Scientist: How does a nanobody grip a surface where greasy side chains lie among arginines and exposed backbone groups? It has to cover the hydrocarbon without leaving the polar groups short of partners. Our target is an ATP-binding cassette domain-containing protein from Alphaproteobacteria.

The target sequence is: MSTQQGFAGIGQSDRTAPTPLLPVSLENVCFGVNGADLLHDVSLTIGPGNRTVIMGPNGAGKSLLLRLMQGLISPTRGKLTWRRDWNSRQGTQGGTPGSATGGMPSGAPPVSIVLQRPVLLRRSVAANLTHALRVLRVPRAERAARLEELLTLGNLQDRRDQPARSLSGGEQQRLATVRALAASPEMLLLDEPTASLDPQATHAIEGLIQSSHERGTKIVMVTHDMGQAKRIADEVVFVSQGRIAEFTPAETFFTQPQSEEARAYLSGQLVI

The starting nanobody, numbered sequentially rather than by an antibody scheme, is: EVQLVESGGGLVQAGGSLRLSCVASGIDLSDIGNAWYRQPPGNERDWVATIIDKNTYYADSVKGRFTVSRDNAKNTLYLQMNSLEPEDTATYYCWDQSFPIWGQGTLVTVSS

Structure prediction before any mutation:
């Protein structure tokens, strides 16, 4: 499987393409605090291609699953295993101490995240994107052209010199999303990316997600918005009380949910 | 420039304590996920502790001995390490979720 740098990256080496990142497998994963599990015996395999939406009541463990896949936390028991071990036991790859590239392995991480509240540099829109390009080690001669592509992708060309923190919430989220996409990640994690946005801004973010998916990025998104899930999801992971209650194609989930927890949730009944 | 700079490492006797600091510039640490990792000599990086908003999380190997905290006014992440053991010898790195980025690391050596 080629990365998003596939044909456009015609200069790839004379060797075979790198091992695909996915699937990622969680095997009997627990995560807990002070002896109390917040995730209980979670087994889940996420493959390439499909847009995966994670749903469930607040406090069920949805964001913890994203944090595990991002590497912000690790399982207290069980295993989390990627097909391509980008987080190798044998050492770090690409990540130089003090480097702005981030991630456990050195270099650009194959997994990017969009948070519910965007975190932006105290600089202009253009500077936020240029910083990402520097972290990715885009050659200096190419940065101006790449910056224009990213500004266009986010429809932020008219905002380029504006302080990023003075943007509307929807514009800030577009900027954060475009910045996350600058690496052409193999997987994009989104944690309630539109929860505070009006319908027009929500549509703009969904457009970025769709475009990324069409370019081959694996989408994993947490949302409580049923309409958004119906528009985006190919498959749904339903989380309740720290457990995977159901993992089914989206059509099945919304029309014939298999778990009692999902049925209660979809009918508007109280789910604890 | 966006940077995370760790400090406070050094040589300490078993049973002793150290407090590590990670000062951020160019970003605010508030309201985002930050973590400490460590890399023992010749081994892979291990997760140590994480703070997200007000909540803290710890690897089993350090629970009860280490405390992660954040001072938003100083834009600094801390790791208080008590009851240190030779197995805690490692280079300690701070990590910020939003970019993500790593610090340069600070070496902690615990002698018997």
């Amino acid at each position: 499987m080629s990365t998003q740098q596939g044909f456009a990256g015609i200069g790839q080496s004379d060797r075979t393409a790198p091992t695909p990142l996915l699937p990622v497998s969680l095997e009997n994963v627990c995560f807990g605090v002070n002896g109390a599990d917040l995730l209980h015996d979670v087994s889940l395999t996420i493959g390439p291609g499909n847009r995966t939406v994670i749903m469930g009541p607040n406090g069920a463990g949805k964001s913890l699953l994203l944090r595990l896949m991002q590497g912000l936390i690790s399982p207290t028991r069980g295993k989390l295993t990627w097909r391509r071990d980008w987080n190798s036991r044998q050492g770090t790859q690409g990540g130089t101490p003090g480097s702005a590239t981030g991630g456990m392995p050195s270099g650009a991480p194959p997994v990017s995240i969009v948070l519910q509240r965007p975190v932006l540099l105290r600089r202009s829109v253009a500077a936020n994107l240029t910083h990402a390009l520097r972290v990715l080690r885009v050659p200096r001669a190419e940065r101006a052209a790449r910056l224009e592509e990213l500004l266009t992708l986010g429809n932020l060309q008219d905002r380029r010199d504006q302080p990023a923190r003075s943007l509307s919430g929807g514009e800030q989220q577009r900027l954060a999303t475009v910045r996350a996409l600058a690496a052409s990640p193999e997987m994009l994690l989104l944690d309630e990316p539109t929860a505070s946005l009006d319908p027009q801004a929500t549509h703009a973010i969904e457009g970025l997600i769709q475009s990324s998916h069409e370019r081959g990025t694996k989408i994993v998104m947490v949302t409580h918005d049923m309409g958004q899930a119906k528009r985006i999801a190919d498959e749904v992971v339903f989380v309740s009380q720290g457990r995977i209650a159901e993992f089914t194609p989206a059509e099945t989930f919304f029309t014939q949910p298999q778990s009692e927890e999902a049925r209660a949730y979809l009918s508007g009944q109280l789910v604890i | 420039e966006v940077q995370l700079v760790e400090s406070g490492g050094g040589l300490v006797q078993a049973g002793g304590s150290l407090r590590l600091s990670c000062v951020a510039s160019g970003i605010d640490l508030s309201d985002i996920g930050n973590a400490w990792y460590r890399q023992p000599p010749g081994n892979e990086r291990d997760w140590v502790a994480t703070i997200i908003d007000k909540n803290t999380y710890y690897a089993d190997s350090v629970k009860g001995r280490f405390t992660v905290s954040r001072d938003n006014a100083k834009n600094t992440l801390y790791l208080q390490m008590n009851s240190l053991e030779p197995e805690d010898t490692a280079t300690y790195y701070c990590w910020d979720q939003s970019f993500p980025i790593w610090g340069q690391g600070t070496l902690v050596t615990v002698s018997s």

Colleague: All the structures and outcomes we discuss are computed, not measured. In the starting model, the binder's CDR2 and nearby framework cover target F31, L72 and I73, while CDR3 reaches across target Q70, V119 and L121.

Scientist: The first candidate carries the binder mutations I52->L and Q97->E. True or false: they would cost it some binding.

Colleague: False; binding is predicted to stay about the same. Binder L52 lies against target R67 and L72, as isoleucine does. Binder E97 gains a salt bridge to target R67 but gives up packing and a backbone hydrogen bond with target Q70, so the changes may cancel. The start remains the running best.

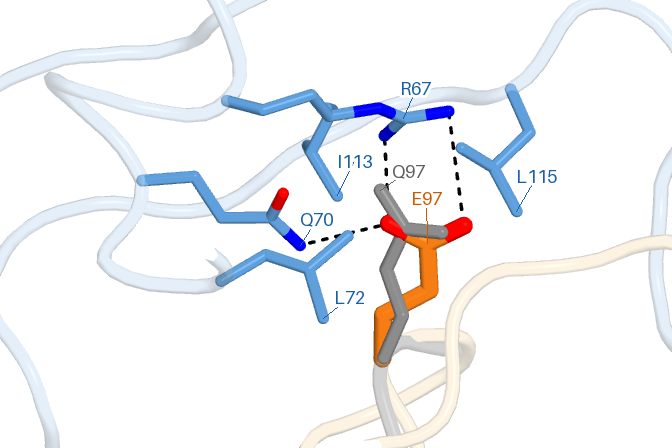
Q97->E near target R67, Q70 and L115, with the old side chain gray, the new one orange and target residues blue. Only one of the repeated predictions is pictured each time, with dashes for its possible hydrogen bonds; the text goes by what most predictions agree on, which may be fewer bonds.

Scientist: In what direction, if any, would S30->E, I52->L and P100->Q move binding?

Colleague: Upward, by prediction. Binder Q100 keeps proline's contact with target P109 and adds a hydrogen bond to the backbone of target V111. That is a plausible source of the gain, though the mutations come together. Binder position 30 has no stable contact either way, and binder L52 rests on target R67. All three enter the running best.

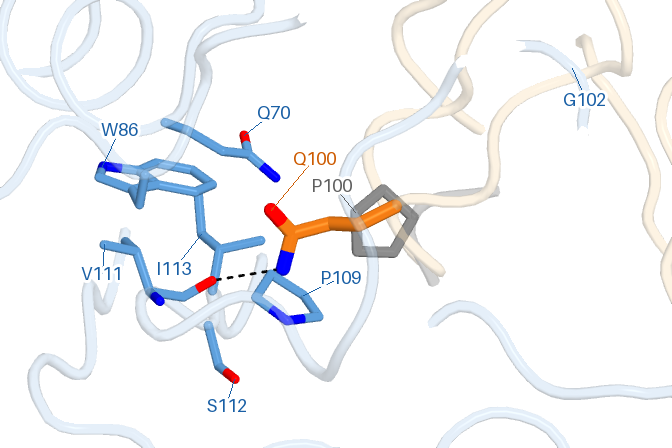
P100->Q near target P109 and V111.

Scientist: Compare a candidate carrying G26->L, G33->H and Q97->N with the running best. Which binds more tightly?

Colleague: The running best, by a large predicted margin. There, binder G26 and G33 graze target L121 and L72 respectively, and binder Q97 hydrogen-bonds to target Q70. Replacing the glycines might crowd the loop, and asparagine has a shorter reach, but the candidate has no reliable bound structure to check.

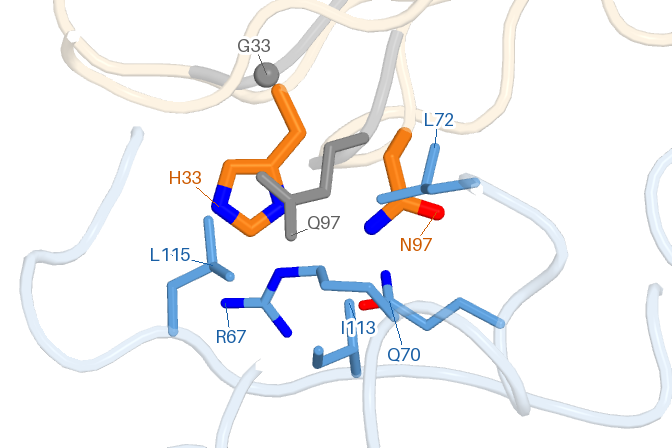
Q97->N and G33->H near target Q70, L72 and L115.

Scientist: Might L52->F with Y57->R be expected to bind more poorly?

Colleague: Yes, far poorer binding is expected. In the running best, binder Y57 covers target F31, V33 and I73, and binder L52 meets target R67. Arginine would bring charge to a greasy patch, and phenylalanine adds bulk. Either could matter, but this candidate's placement is too uncertain to tell.

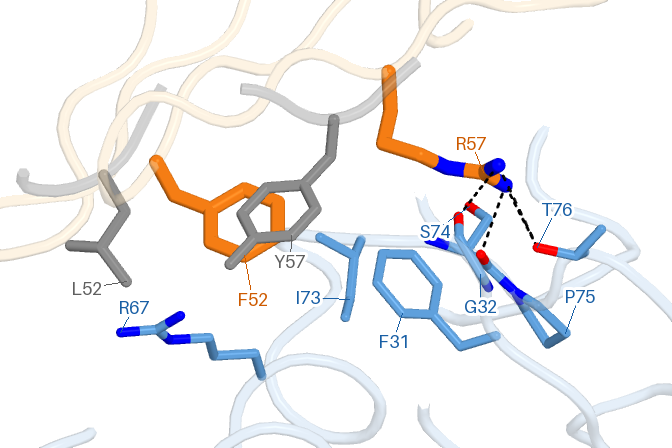
Y57->R and L52->F near target F31, R67 and I73.

Scientist: Is T56->V with F99->I harmful or helpful?

Colleague: Very harmful, the predictions suggest. The ring of binder F99 sits against target L121, H131 and R179, which isoleucine only brushes. Binder position 56 skims target V33 either way. Lost ring packing is a reasonable explanation, and a new salt bridge from binder D46 to target R89 apparently cannot compensate.

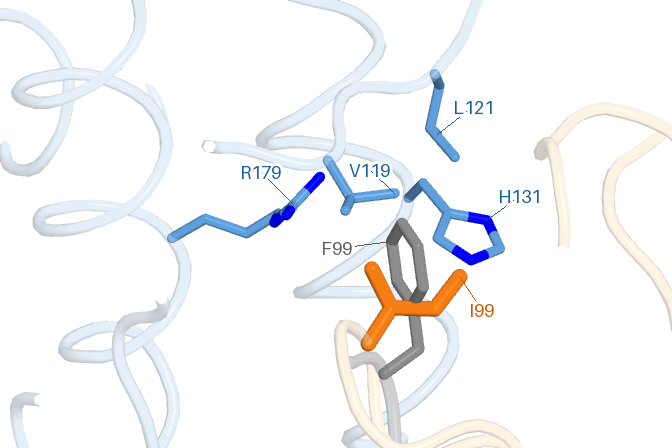
F99->I near target L121, H131 and R179.

Scientist: Is a candidate with T56->I and Q100->P worth pursuing for binding?

Colleague: No, it is predicted to bind far worse. Restoring proline removes the hydrogen bond to target V111 and leaves only light contact with target P109, which supports a role for glutamine. Binder I56 still just skims target V33. However, both candidates that replace binder T56 fare badly, so that change may contribute too.

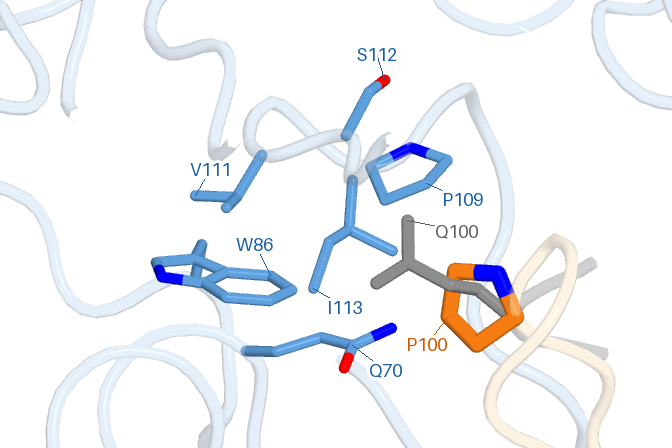
Q100->P near target P109 and V111.

Scientist: True or false: N34->L with Q97->E would weaken binding.

Colleague: False; predicted binding improves, and both join the running best. Binder E97 trades one hydrogen bond to target Q70 for a salt bridge with target R67, this time keeping its backbone bond to Q70. Binder position 34 only grazes target L72, before and after. Charge pairing probably helps, but glutamate brings no net gain in the first candidate, so the binder's L34 or other accumulated mutations may matter.

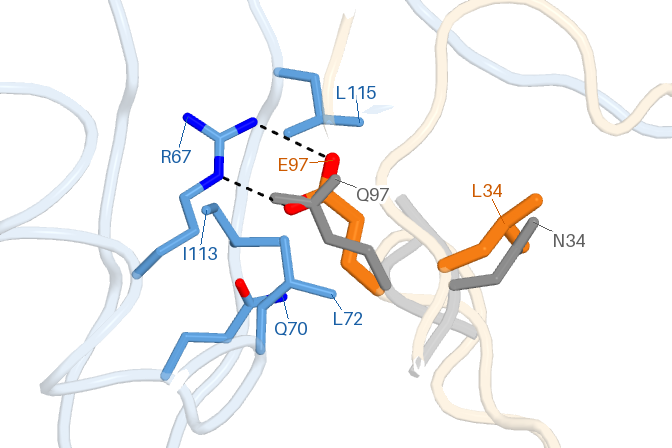
Q97->E and N34->L near target R67, Q70 and L72.

Scientist: Which way, if at all, would G33->K and T50->V move binding?

Colleague: Steeply downward in the prediction. Valine is about threonine's size and still lies on target L72 and I73, but it lacks the hydroxyl, and the hydrogen bond to L72's backbone disappears. Binder K33 finds no lasting partner. The binder shifts, gaining salt bridges to target R134 and R165 while its W47 also loses a bond to target L72. Those backbone bonds may be hard to replace.

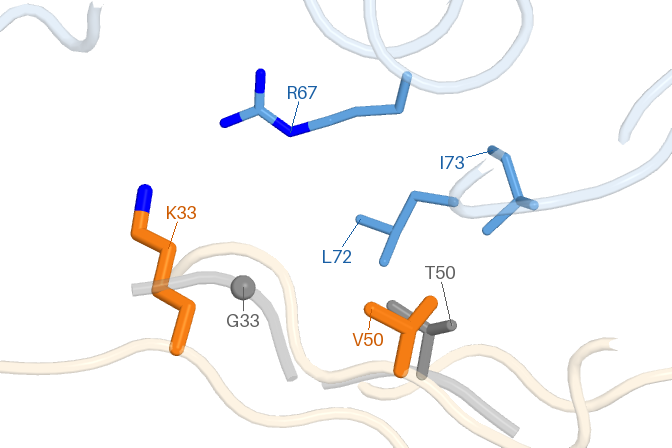
T50->V and G33->K near target R67, L72 and I73.

Scientist: Which binds more tightly, the running best or a candidate with L29->V and S98->A?

Colleague: The candidate is predicted to, and it becomes the running best. Binder position 29 makes no persistent target contact in either form, and binder A98 meets target V119 as serine does. A methyl group may suit that greasy neighbor better, but no new contact explains the gain.

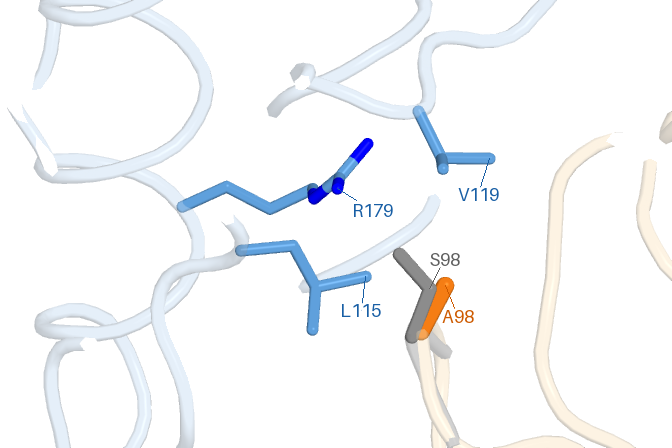
S98->A near target L115, V119 and R179.

Scientist: Might Y58->F with Q100->Y bind less well?

Colleague: Yes, poorer binding is expected. Binder Y100 keeps the hydrogen bond to target V111 and adds packing against target Q70, while binder position 58 stays in faint contact with target T76. Binder I101 loses contact with target V135, so the larger ring may disturb the loop, though the cause is unclear.

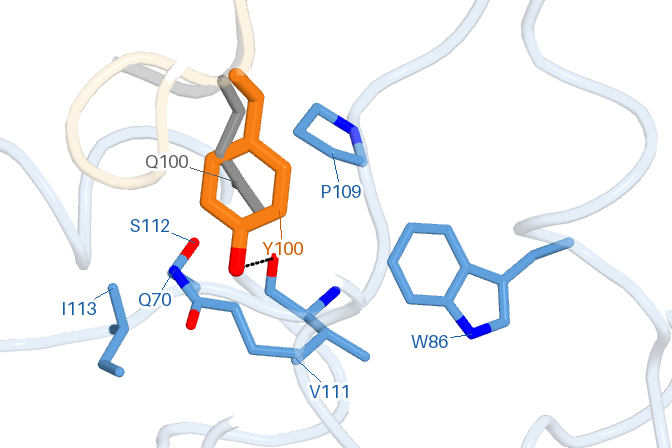
Q100->Y near target Q70, P109 and V111.

Scientist: Would D31->M with F99->W help or harm?

Colleague: Neither, apparently; predicted binding is similar, so the running best stands. Binder W99 keeps packing against target L121 and R179, reaches target H131 and A132, and hydrogen-bonds to the backbone of target V119. Binder position 31 remains marginal. A larger aromatic seems to fit, although the extra contacts bring this pair no net benefit.

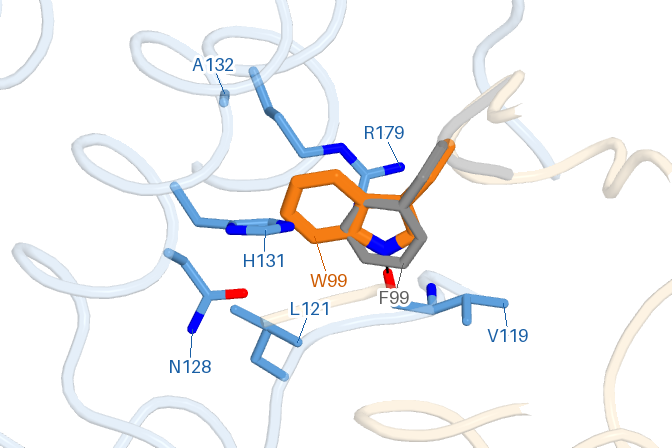
F99->W near target V119, L121, H131 and R179.

Scientist: Is A35->I with T50->W worth taking further?

Colleague: No, its computed binding is far worse. Binder I35 presses on target L72, which alanine only brushes. Binder W50 reaches target F31, L64 and R67 but loses threonine's bond to the L72 backbone. The binder shifts, and its W47 loses its bond there too. The added bulk probably pushes these polar partners out of alignment.

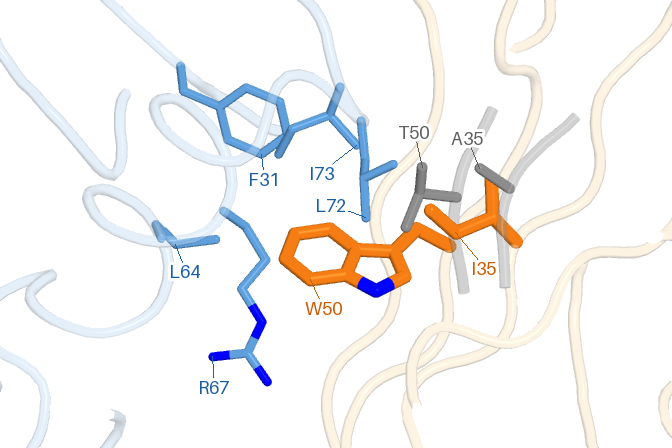
T50->W and A35->I near target F31, R67, L72 and I73.

Scientist: True or false: D28->E, G33->S and F99->P would cost some binding.

Colleague: True, and the predicted loss is large. In the running best, binder D28 pairs with target R122 and R165, binder G33 grazes target L72, and binder F99 covers target V119, L121 and R179. Proline removes the aromatic ring and constrains the backbone, but without a trustworthy model of this complex, any of the three could be responsible.

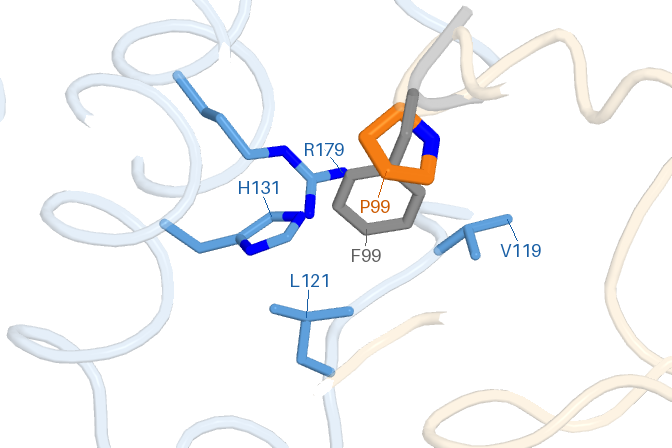
F99->P near target V119, L121 and R179.

Scientist: In what direction, if any, would I32->V, K54->E and N55->E take binding?

Colleague: Predicted binding stays about level, and the running best is unchanged. The shorter binder V32 loosens contact with target V119, while binder positions 54 and 55 have no regular target partner before or after. A new salt bridge from binder E1 to target R123 may offset the lost packing.

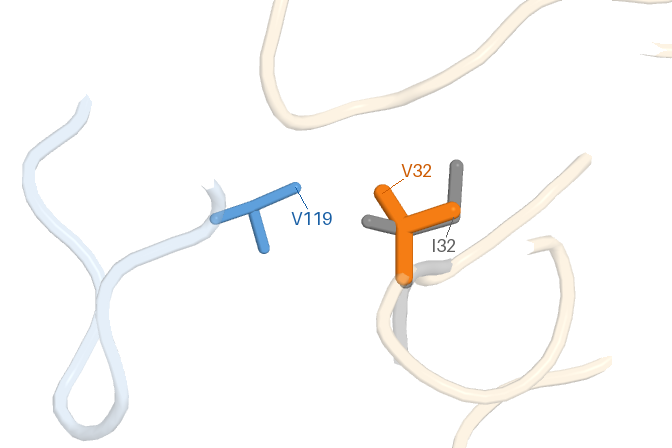
I32->V near target V119.

Scientist: Compare G26->S, G33->A and E97->I together with the running best. Which holds the target more tightly?

Colleague: The running best is predicted to, by far. Binder I97 lies against target Q70, L72 and I113 but lacks glutamate's salt bridge to target R67 and backbone bond to Q70. Binder S26 stays peripheral, while binder A33 now presses on target L72 and binder L52 loses that contact. Lost polar bonds and crowding could both contribute.

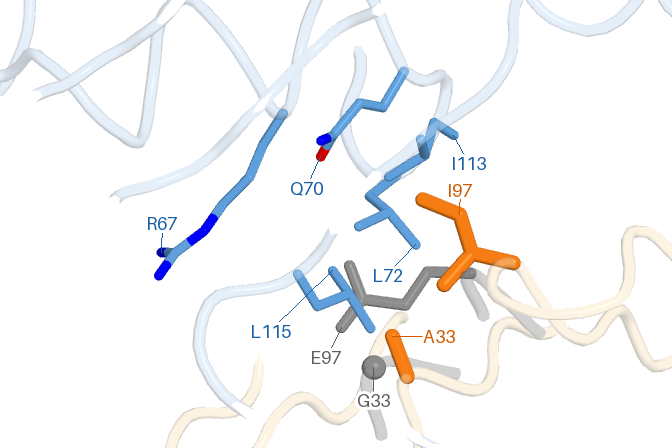
E97->I and G33->A near target R67, Q70 and L72.

Scientist: Which design comes out best overall?

Colleague: The one carrying L29->V, S30->E, N34->L, I52->L, Q97->E, S98->A and P100->Q. It is predicted to bind far better than the start, with a confidently modelled interface.

Its sequence is: EVQLVESGGGLVQAGGSLRLSCVASGIDVEDIGLAWYRQPPGNERDWVATILDKNTYYADSVKGRFTVSRDNAKNTLYLQMNSLEPEDTATYYCWDEAFQIWGQGTLVTVSS

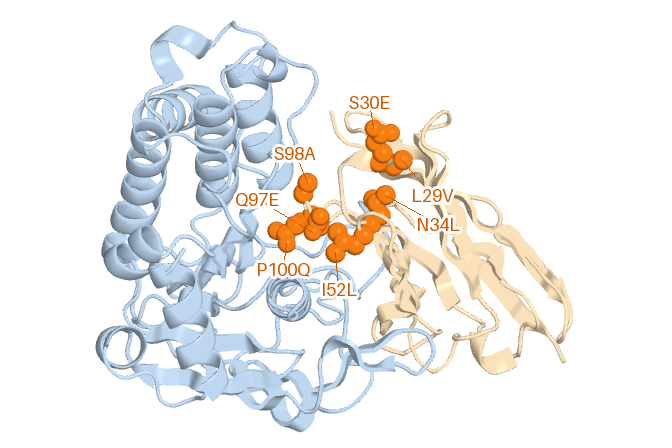
The whole final complex, with the target pale blue, the binder pale orange and side chains that differ from the start as orange spheres.

Scientist: So what does this target want from a binder?

Colleague: The predictions favor hydrophobic packing held in place by well-positioned polar groups. Binder W47, L52, Y57 and W95 cover the patch around target F31, L72 and I73, where the small, hydroxyl-bearing binder T50 bonds to the backbone. Acidic binder side chains meet arginines: E97 pairs with target R67, and D28 with target R122 and R165. Further along CDR3, the favored binder residues are alanine at 98 against target V119, an aromatic at 99 against target L121 and R179, and glutamine at 100 bonding to the backbone of target V111.

The cautions are less certain, because every candidate combines mutations. In the binder, the predictions argue against replacing G33, putting hydrophobic residues at 50, 56 or 97, placing arginine at 57, removing the aromatic ring at 99, or using proline or tyrosine at 100. They favor keeping the hydrogen bonds to the target's backbone over adding bulk to gain more contacts.